# A nanobody at the phenylalanine loop of acylphosphatase

A phenylalanine marked this site on acylphosphatase, standing where a short loop ran into a helix, with an arginine and a glutamate nearby. A nanobody (VHH) was modelled against this surface and then mutated, and each mutant was compared with the template, meaning the best design up to that point. Every structure was computed, and every verdict on binding came from a prediction rather than a measurement.

Target sequence: MRDEGTRRVRVLVSGQVQGVFFRATCAHEAEDAGVSGWVRNRSDGRVEAVFEGRPPAVAHMVAWMRHGPPEARVDAVAVSEEPAVEEPAAEAAPGGRSPSRPGTRAASEPAAGAHGFVVLR

Starting nanobody: EVQLVESGGGLVQPGGSLRLSCTASGMSDGDSIMGWYRQAPGNQRELAATINYLGRIKYADSVKGRFTISRDKNTVYLQMNSLKPEDTAVYYCHLKQADEDYRIYDYWGQGTQVTVSS

This is the structural model for those sequences.
């Protein structure tokens, strides 16, 4: 029923999921699905991701996370719903809607959500 | 450019040992899996052993307990003990890695012959 607007989920994946191209493959899948968010390796050995976008695209990403790349063995997937990210106009960067930051081209801190999908290190 | 340099193959009697090594140049900092595949005449290439950059290891059942894989940064080693005639094959070093743009590439060495025969 809630097929308008934006759905946001946090997904935690357990198993043999690090060092098997999970983050890289997740990013490609999210890009293809038009989903924003991020993915990272956690220190506890899990892969954590946030997906935000149209509900059917987010659902696709959740389904994909249950299998991951062929090198992975997914043992468990935990999914949590979150409120969609709100960026008040008062917090808009002085450069408007540009992702511009202090003149560097290092991609060390791209914002998640509306700026596409990012692999965190 | 990624290049893989293999060494250590040869002819050995049954029960003998060999140590293969493979050094990769031009590796990225992303996820990587290095290892060894082998191909006997008339067969498909098959996994022997792999190790990722976090130290996670996988062995084929046919070599478990006899082969030991290890890795030092961009060099992978395969210690092969208690060799049997069925281990005779060309052994290929393999690197799978993600680059800085998260694209995944496979690289193969030229192969080194291991022959176990009297």
């Amino acid at each position: 029923m809630r097929d308008e607007g934006t759905r946001r989920v946090r997904v935690l994946v357990s198993g043999q999921v690090q060092g098997v191209f999970f983050r890289a493959t997740c990013a490609h899948e999210a890009e293809d699905a038009g989903v924003s968010g991020w993915v990272r390796n956690r220190s506890d050995g899990r892969v954590e991701a946030v997906f935000e976008g149209r509900p059917p695209a987010v659902a696709h990403m959740v389904a994909w996370m249950r299998h991951g790349p062929p090198e992975a063995r997914v043992d468990a997937v935990a999914v949590s719903e979150e409120p969609a990210v709100e960026e008040p106009a008062a917090e808009a960067a002085p450069g408007g809607r540009s992702p511009s930051r202090p003149g560097t081209r290092a991609a060390s801190e791209p914002a998640a959500g509306a700026h596409g999908f990012v692999v965190l290190r | 450019e990624v290049q893989l340099v293999e060494s250590g193959g040869g002819l050995v009697q049954p029960g003998g040992s060999l140590r293969l090594s493979c050094t990769a140049s031009g590796m990225s900092d992303g996820d990587s899996i290095m290892g060894w595949y082998r191909q006997a005449p008339g067969n498909q290439r098959e996994l022997a052993a792999t190790i990722n950059y976090l130290g996670r290891i996988k062995y084929a059942d046919s070599v478990k307990g006899r082969f030991t894989i290890s890795r030092d940064k961009n060099t992978v080693y395969l210690q092969m003990n208690s060799l049997k005639p069925e281990d005779t094959a060309v052994y290929y070093c393999h690197l799978k890695q993600a680059d800085e743009d998260y694209r995944i590439y496979d690289y193969w060495g030229q192969g080194t012959q291991v022959t176990v025969s009297s």

Residues were numbered sequentially along each chain, not by an antibody convention. In the starting model, the target's Phe21 lay among the nanobody's Asp31 and Ile33 from CDR1 and Lys96, Ala98 and Ile104 from CDR3. Asp31 formed a salt bridge with target Arg23, and Lys96 formed one with target Glu71. In CDR2, Asn52, Tyr53, Leu54 and Arg56 lined the target's Gln16, Gln18 and Gly19, while Tyr102 of CDR3 reached the target's Ala24, His28 and Val119.

## The loop around target Gly19

The double mutant S32M+L54H scored about level with the starting template. Nanobody Ser32 had only grazed target Gly19 and Phe21, whereas Met32 made a main-chain hydrogen bond with Gly19. His54 traded the leucine's packing on target Gln18 for a hydrogen bond to its backbone and contact with target Gln16. The nanobody shifted, bringing Asp31 into a hydrogen bond with target Gly19 and Tyr102 against target Arg23, but parting Asn52 and Arg56 from their partners. Gains and losses apparently cancelled, and neither mutation was kept.

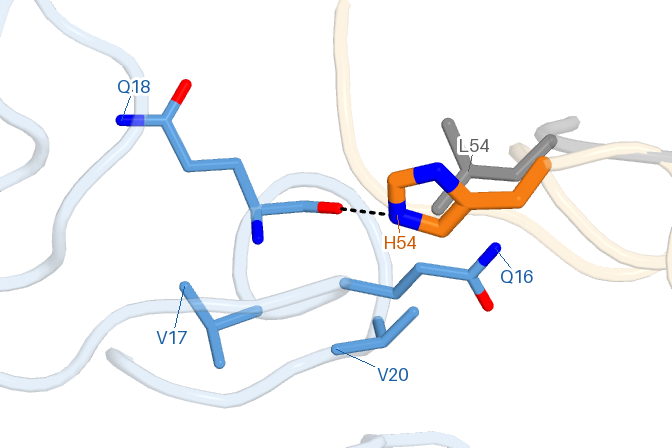
L54H near target Gln16 and Gln18, with the old binder laid onto the new pose; in the close-ups the old side chain is gray, the new one orange and target residues blue. These views use one predicted model apiece and draw its polar contacts as dashes; only those that persist from model to model count as bonds in the text.

N52S was predicted to leave binding essentially unchanged. The nanobody's asparagine had rested on target Gly19 and hydrogen-bonded to its backbone. The shorter serine scarcely reached that glycine, but nanobody Leu54 gained contact with it, which may have compensated. Asn52 was retained.

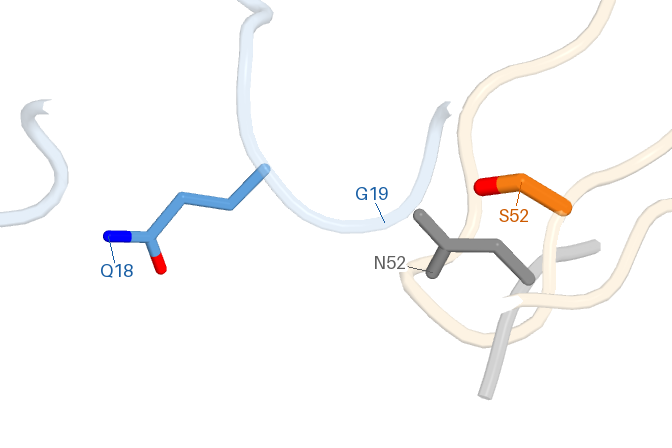
N52S beside target Gln18 and Gly19.

## The flanks of target Phe21

I104F underperformed the template in silico by a wide margin and was dropped. Nanobody Ile104 had lain against target Phe21 and Ala24, at the start of the helix. The mutant could not be placed on the target with confidence, so its contacts were unknown. Pairing two aromatic rings is often favorable, but here a broad, rigid ring may have lacked room.

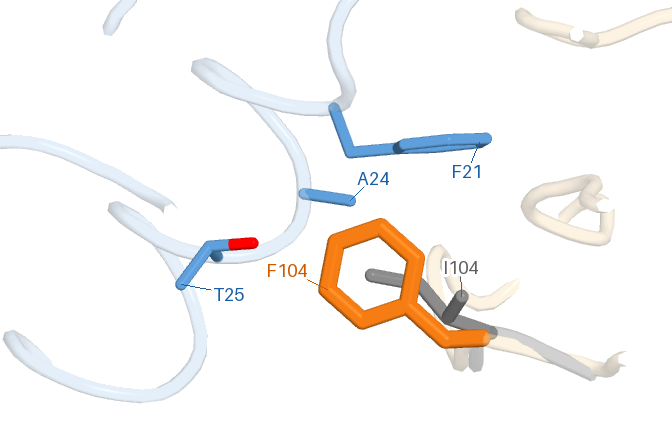
I104F laid onto the earlier design's pose, with target Phe21, Ala24 and Thr25.

D31Q+Y53R was expected to be a much weaker binder and was also set aside. Nanobody Asp31 had touched target Gly19 and Phe21, hydrogen-bonded to the Phe21 backbone and paired with Arg23, while nanobody Tyr53 had leaned on Gly19. No dependable complex emerged for the mutant. Removing an acid and adding a base could both be unfavorable near a target arginine, but the pair did not show which mutation was responsible.

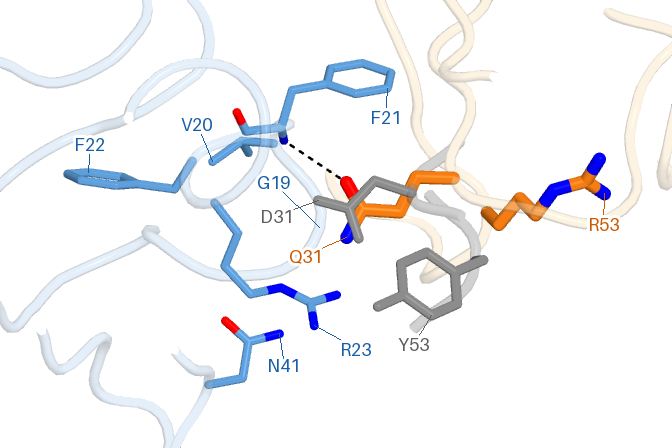
D31Q+Y53R with the target segment from Gly19 to Arg23 and target Asn41.

By the score, I104R was neither superior nor inferior to the template. The arginine kept the contact with target Phe21, plausibly through its flexible hydrocarbon stem, gave up target Ala24 and formed a salt bridge with target Glu71. Nanobody Lys96 lost its own bridge to Glu71, so one ion pair merely replaced another. Elsewhere, nanobody Asp31 gained a hydrogen bond to the backbone of target Val20, nanobody Ala98 left Phe21, and nanobody Tyr102 exchanged its bond to target His28 for packing on target Ala27 and Glu31. The template kept its isoleucine.

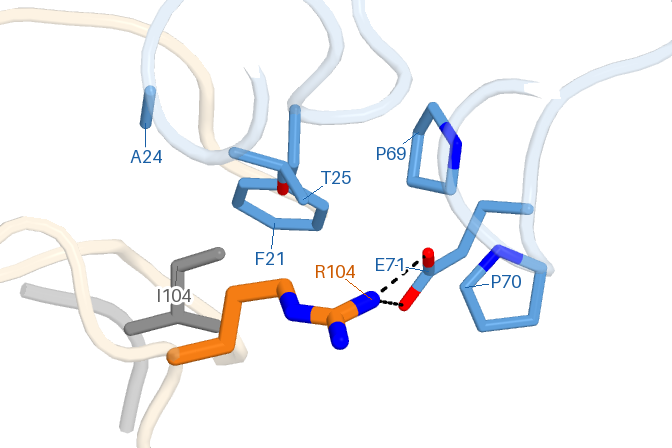
I104R among target Phe21, Ala24 and Glu71.

D31S was predicted to impair binding severely. Serine is shorter than aspartate and uncharged, so it could not reproduce the salt bridge with target Arg23, and it might not have reached the Phe21 backbone. The mutant's placement was too uncertain to check this. Still, the result showed that a change at nanobody position 31 alone could undo the modelled complex, and Asp31 stayed.

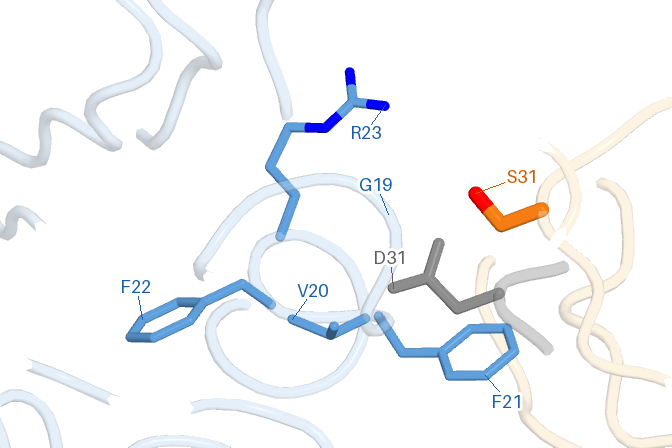
D31S with target Gly19, Phe21 and Arg23.

## The strands at the edges of the site

R56E+Q97E outperformed the template in silico and replaced it. Nanobody Arg56 had rested against target Gln16, whereas Glu56 only skimmed target Gln16, Gln18 and Val20. Nanobody residue 97 was at the fringe of target Phe21 both before and after. These contacts did not explain the gain. A more negative nanobody may have suited a site bearing Arg23, but neither mutation could be credited separately.

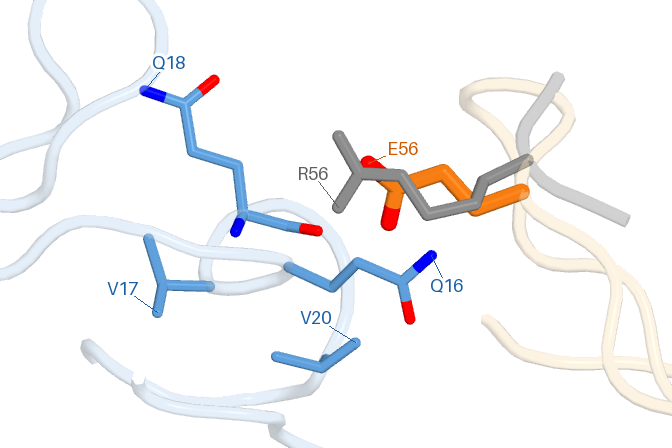
R56E near target Gln16, Gln18 and Val20.

On this new template, Y102F made no appreciable difference to predicted binding. Like the tyrosine, the phenylalanine lay against target Ala24 and Val119 and hydrogen-bonded through its backbone to target His28. It also touched target Arg121, to which the backbone of nanobody Glu100 gained a hydrogen bond, and nanobody Glu56 settled against target Gln16. The hydroxyl thus seemed dispensable, but its removal brought no advantage and was not carried forward.

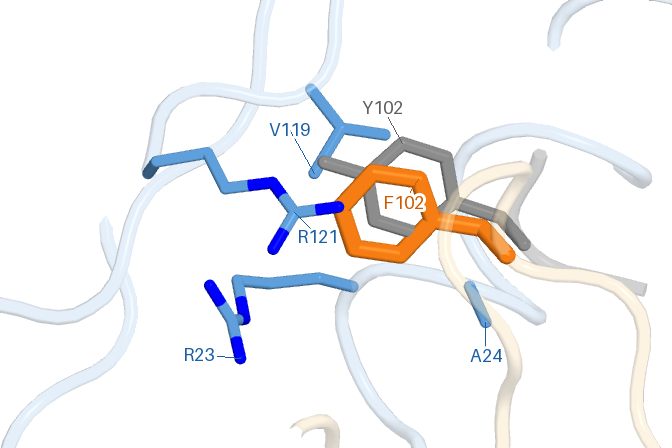
Y102F with target Ala24, Val119 and Arg121.

## Target Arg23 and the start of the helix

D31I+L54Y was far inferior by the score and was discarded. Isoleucine removed the carboxylate that had engaged target Arg23 and the Phe21 backbone, while tyrosine put a larger ring where nanobody Leu54 had fitted against target Gln18 and Gly19. The modelling gave no trustworthy arrangement of the two proteins. In view of D31S, losing the aspartate may have been enough, and the effect of Tyr54 remained unknown.

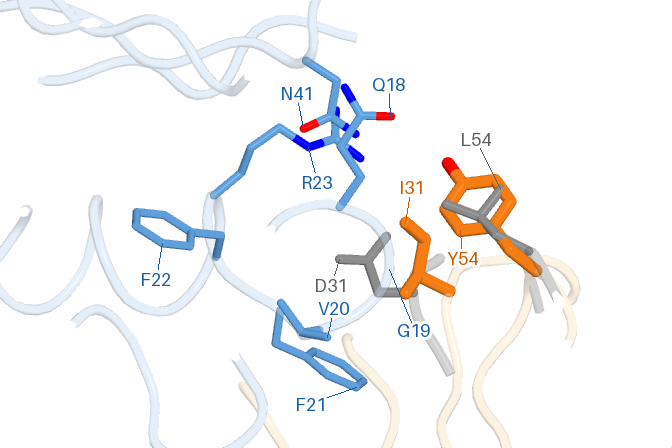
D31I+L54Y with target Gln18, Gly19, Phe21 and Arg23.

The single mutant D31L was expected to be a far weaker binder than the template. It too lacked a reliable bound structure and was not kept. Leucine branches at the same carbon as aspartate and could in principle have packed against target Gly19 and Phe21, but its side chain offers neither hydrogen bonds nor charge. This suggested that the position needed the aspartate's polar chemistry as well as its bulk.

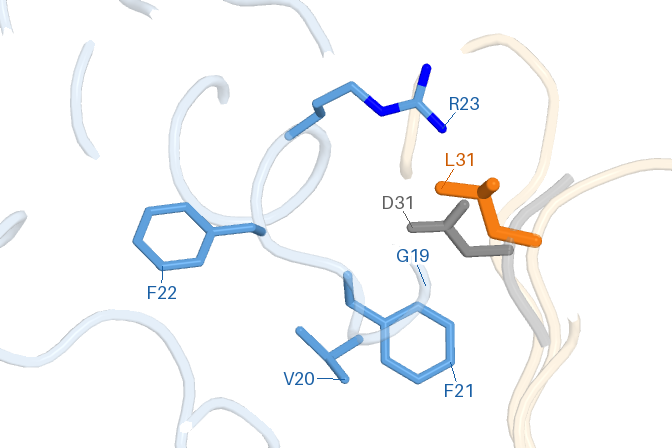
D31L laid onto the earlier design's pose, beside target Gly19, Phe21 and Arg23.

A98E was predicted to improve binding, and the mutant became the template. Nanobody Ala98 had simply touched target Phe21. Glutamate preserved that contact and reached target Arg23, giving the arginine another acidic partner alongside nanobody Asp31. Nanobody Glu56 also gained contact with target Gln16, and nanobody Tyr102 a hydrogen bond to target Arg121. The likeliest reason for the gain was that this salt bridge added to the existing ones, whereas that of I104R had displaced one.

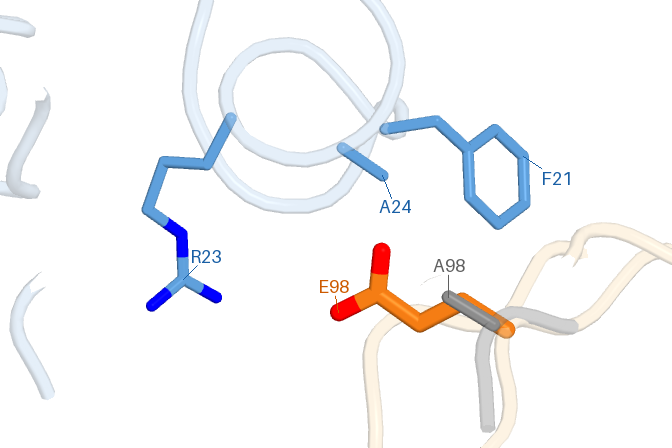
A98E with target Phe21, Arg23 and Ala24.

## The CDR2 face

N52W greatly underperformed in silico and was rejected. In the template, nanobody Asn52 sat against target Gly19 and hydrogen-bonded to the backbones of Gln18 and Gly19. Tryptophan lay instead against target Val20 and Glu71, and the nanobody moved. Its Lys58 lost a hydrogen bond to the Glu71 backbone, and its Lys96 lost packing on the same residue. Since serine had been tolerated here, the size of the indole was a more probable cause than the loss of the asparagine's bonds.

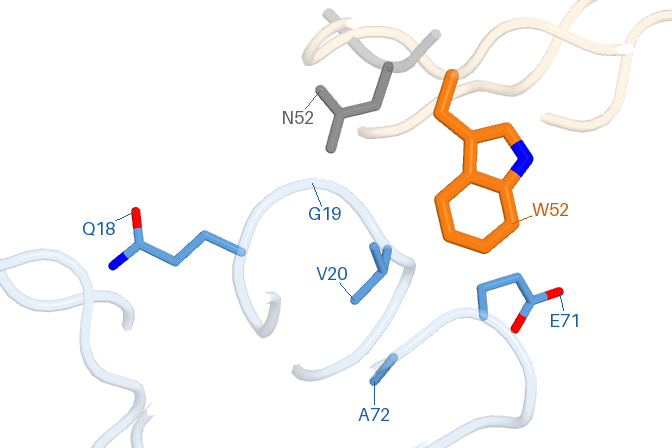
N52W among target Gln18, Gly19, Val20 and Glu71.

N52V+E56Y came out roughly even with the template in the predictions. Val52 replaced the asparagine's hydrogen bonds with packing against target Gly19 and Val20, and Tyr56 added Val20 to the glutamate's contact with target Gln16. Meanwhile nanobody Tyr53 left Gly19, and nanobody Lys58 lost its bond to target Glu71. New nonpolar contact may have offset the lost polar bonds, although the separate effects were unresolved. Neither mutation was adopted.

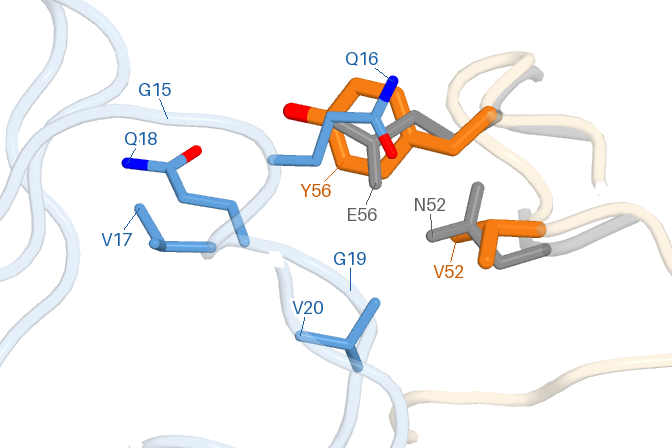
N52V+E56Y, with the old binder laid onto the new pose, beside target Gln16, Gly19 and Val20.

Y53N was superior by the score and entered the template. The nanobody's tyrosine had rested on target Gly19, which the asparagine hardly reached. Nanobody Lys96 also lost its packing on target Glu71, and nanobody Tyr102 its hydrogen bond to target Arg121. With only losses in view, the contacts offered no explanation, though the aromatic ring was evidently not needed.

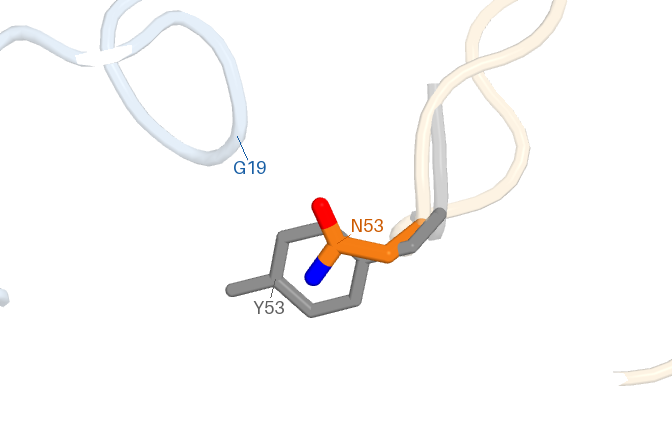
Y53N next to target Gly19.

## The junction of loop and helix

D31G was predicted to impair binding greatly, and the aspartate was retained. Nanobody Asp31 had packed against target Gly19 and Phe21, hydrogen-bonded to the backbones of Val20 and Phe21, and paired with Arg23. Glycine kept only a marginal contact with Phe21. Nanobody Lys96 regained packing on target Glu71, and nanobody Glu56 left target Gln16. Even with Glu98 available to pair with the arginine, the nanobody could not spare Asp31, which suggested that its grip on the target backbone mattered too.

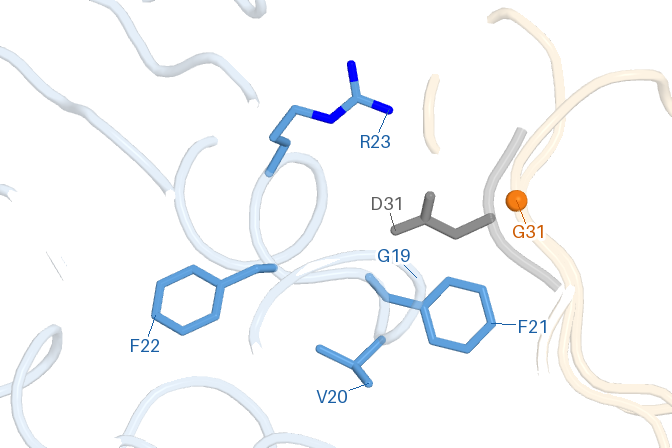
D31G with target Gly19, Val20, Phe21 and Arg23.

I104L was expected to bind about as well as the template, which remained unchanged. Leucine held the contact with target Phe21 but not that with Ala24, and nanobody Tyr102 recovered its hydrogen bond to target Arg121. Taken with the arginine and phenylalanine mutants, this suggested that position 104 accepted various side chains with an aliphatic portion to lay against Phe21, and that touching Ala24 was optional.

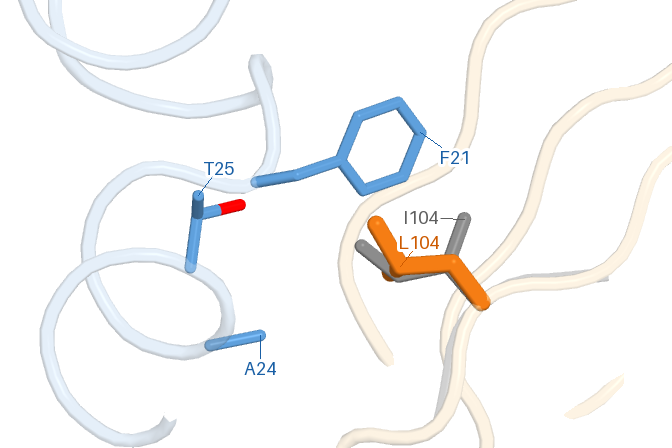
I104L with target Phe21, Ala24 and Thr25.

## The interface as a whole

The best design carried Y53N+R56E+Q97E+A98E. It was expected to be a much stronger binder than the starting nanobody, and its interface was predicted with confidence.

Final nanobody: EVQLVESGGGLVQPGGSLRLSCTASGMSDGDSIMGWYRQAPGNQRELAATINNLGEIKYADSVKGRFTISRDKNTVYLQMNSLKPEDTAVYYCHLKEEDEDYRIYDYWGQGTQVTVSS

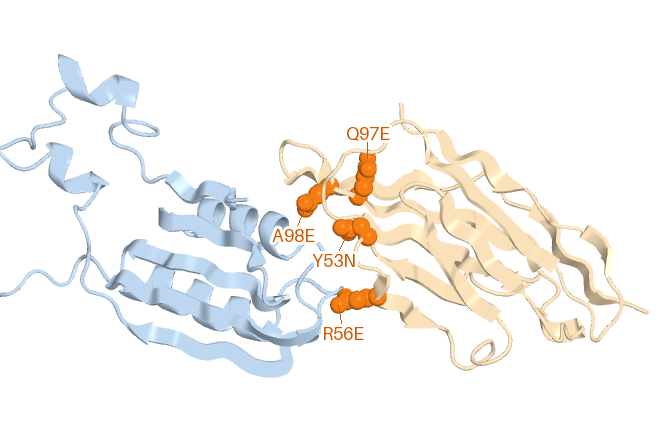
The whole final complex, with the target pale blue, the binder pale orange and the side chains that differ from the start shown as orange spheres.

The predictions favored a binder that enclosed target Phe21 and met the charges beside it. Above all they favored aspartate at binder position 31, bonded to both the loop backbone and target Arg23, and they rewarded a glutamate at position 98 directed at the same arginine. The binder's Ile33, Lys96 and Ile104 completed the enclosure, with leucine or arginine acceptable at 104. Its Lys96 and Lys58 engaged target Glu71, although neither they nor Ile33 were tested by mutation. At binder position 102, either tyrosine or phenylalanine served against target Ala24 and Val119.

Along CDR2 the predictions favored a compact residue at 52 and asparagine over tyrosine at 53, while glutamates at 56 and in CDR3 at 97 were supported only as a pair. The changes they most clearly disfavored were replacing the binder's Asp31 and introducing a large ring at two positions, tryptophan at 52 or phenylalanine at 104.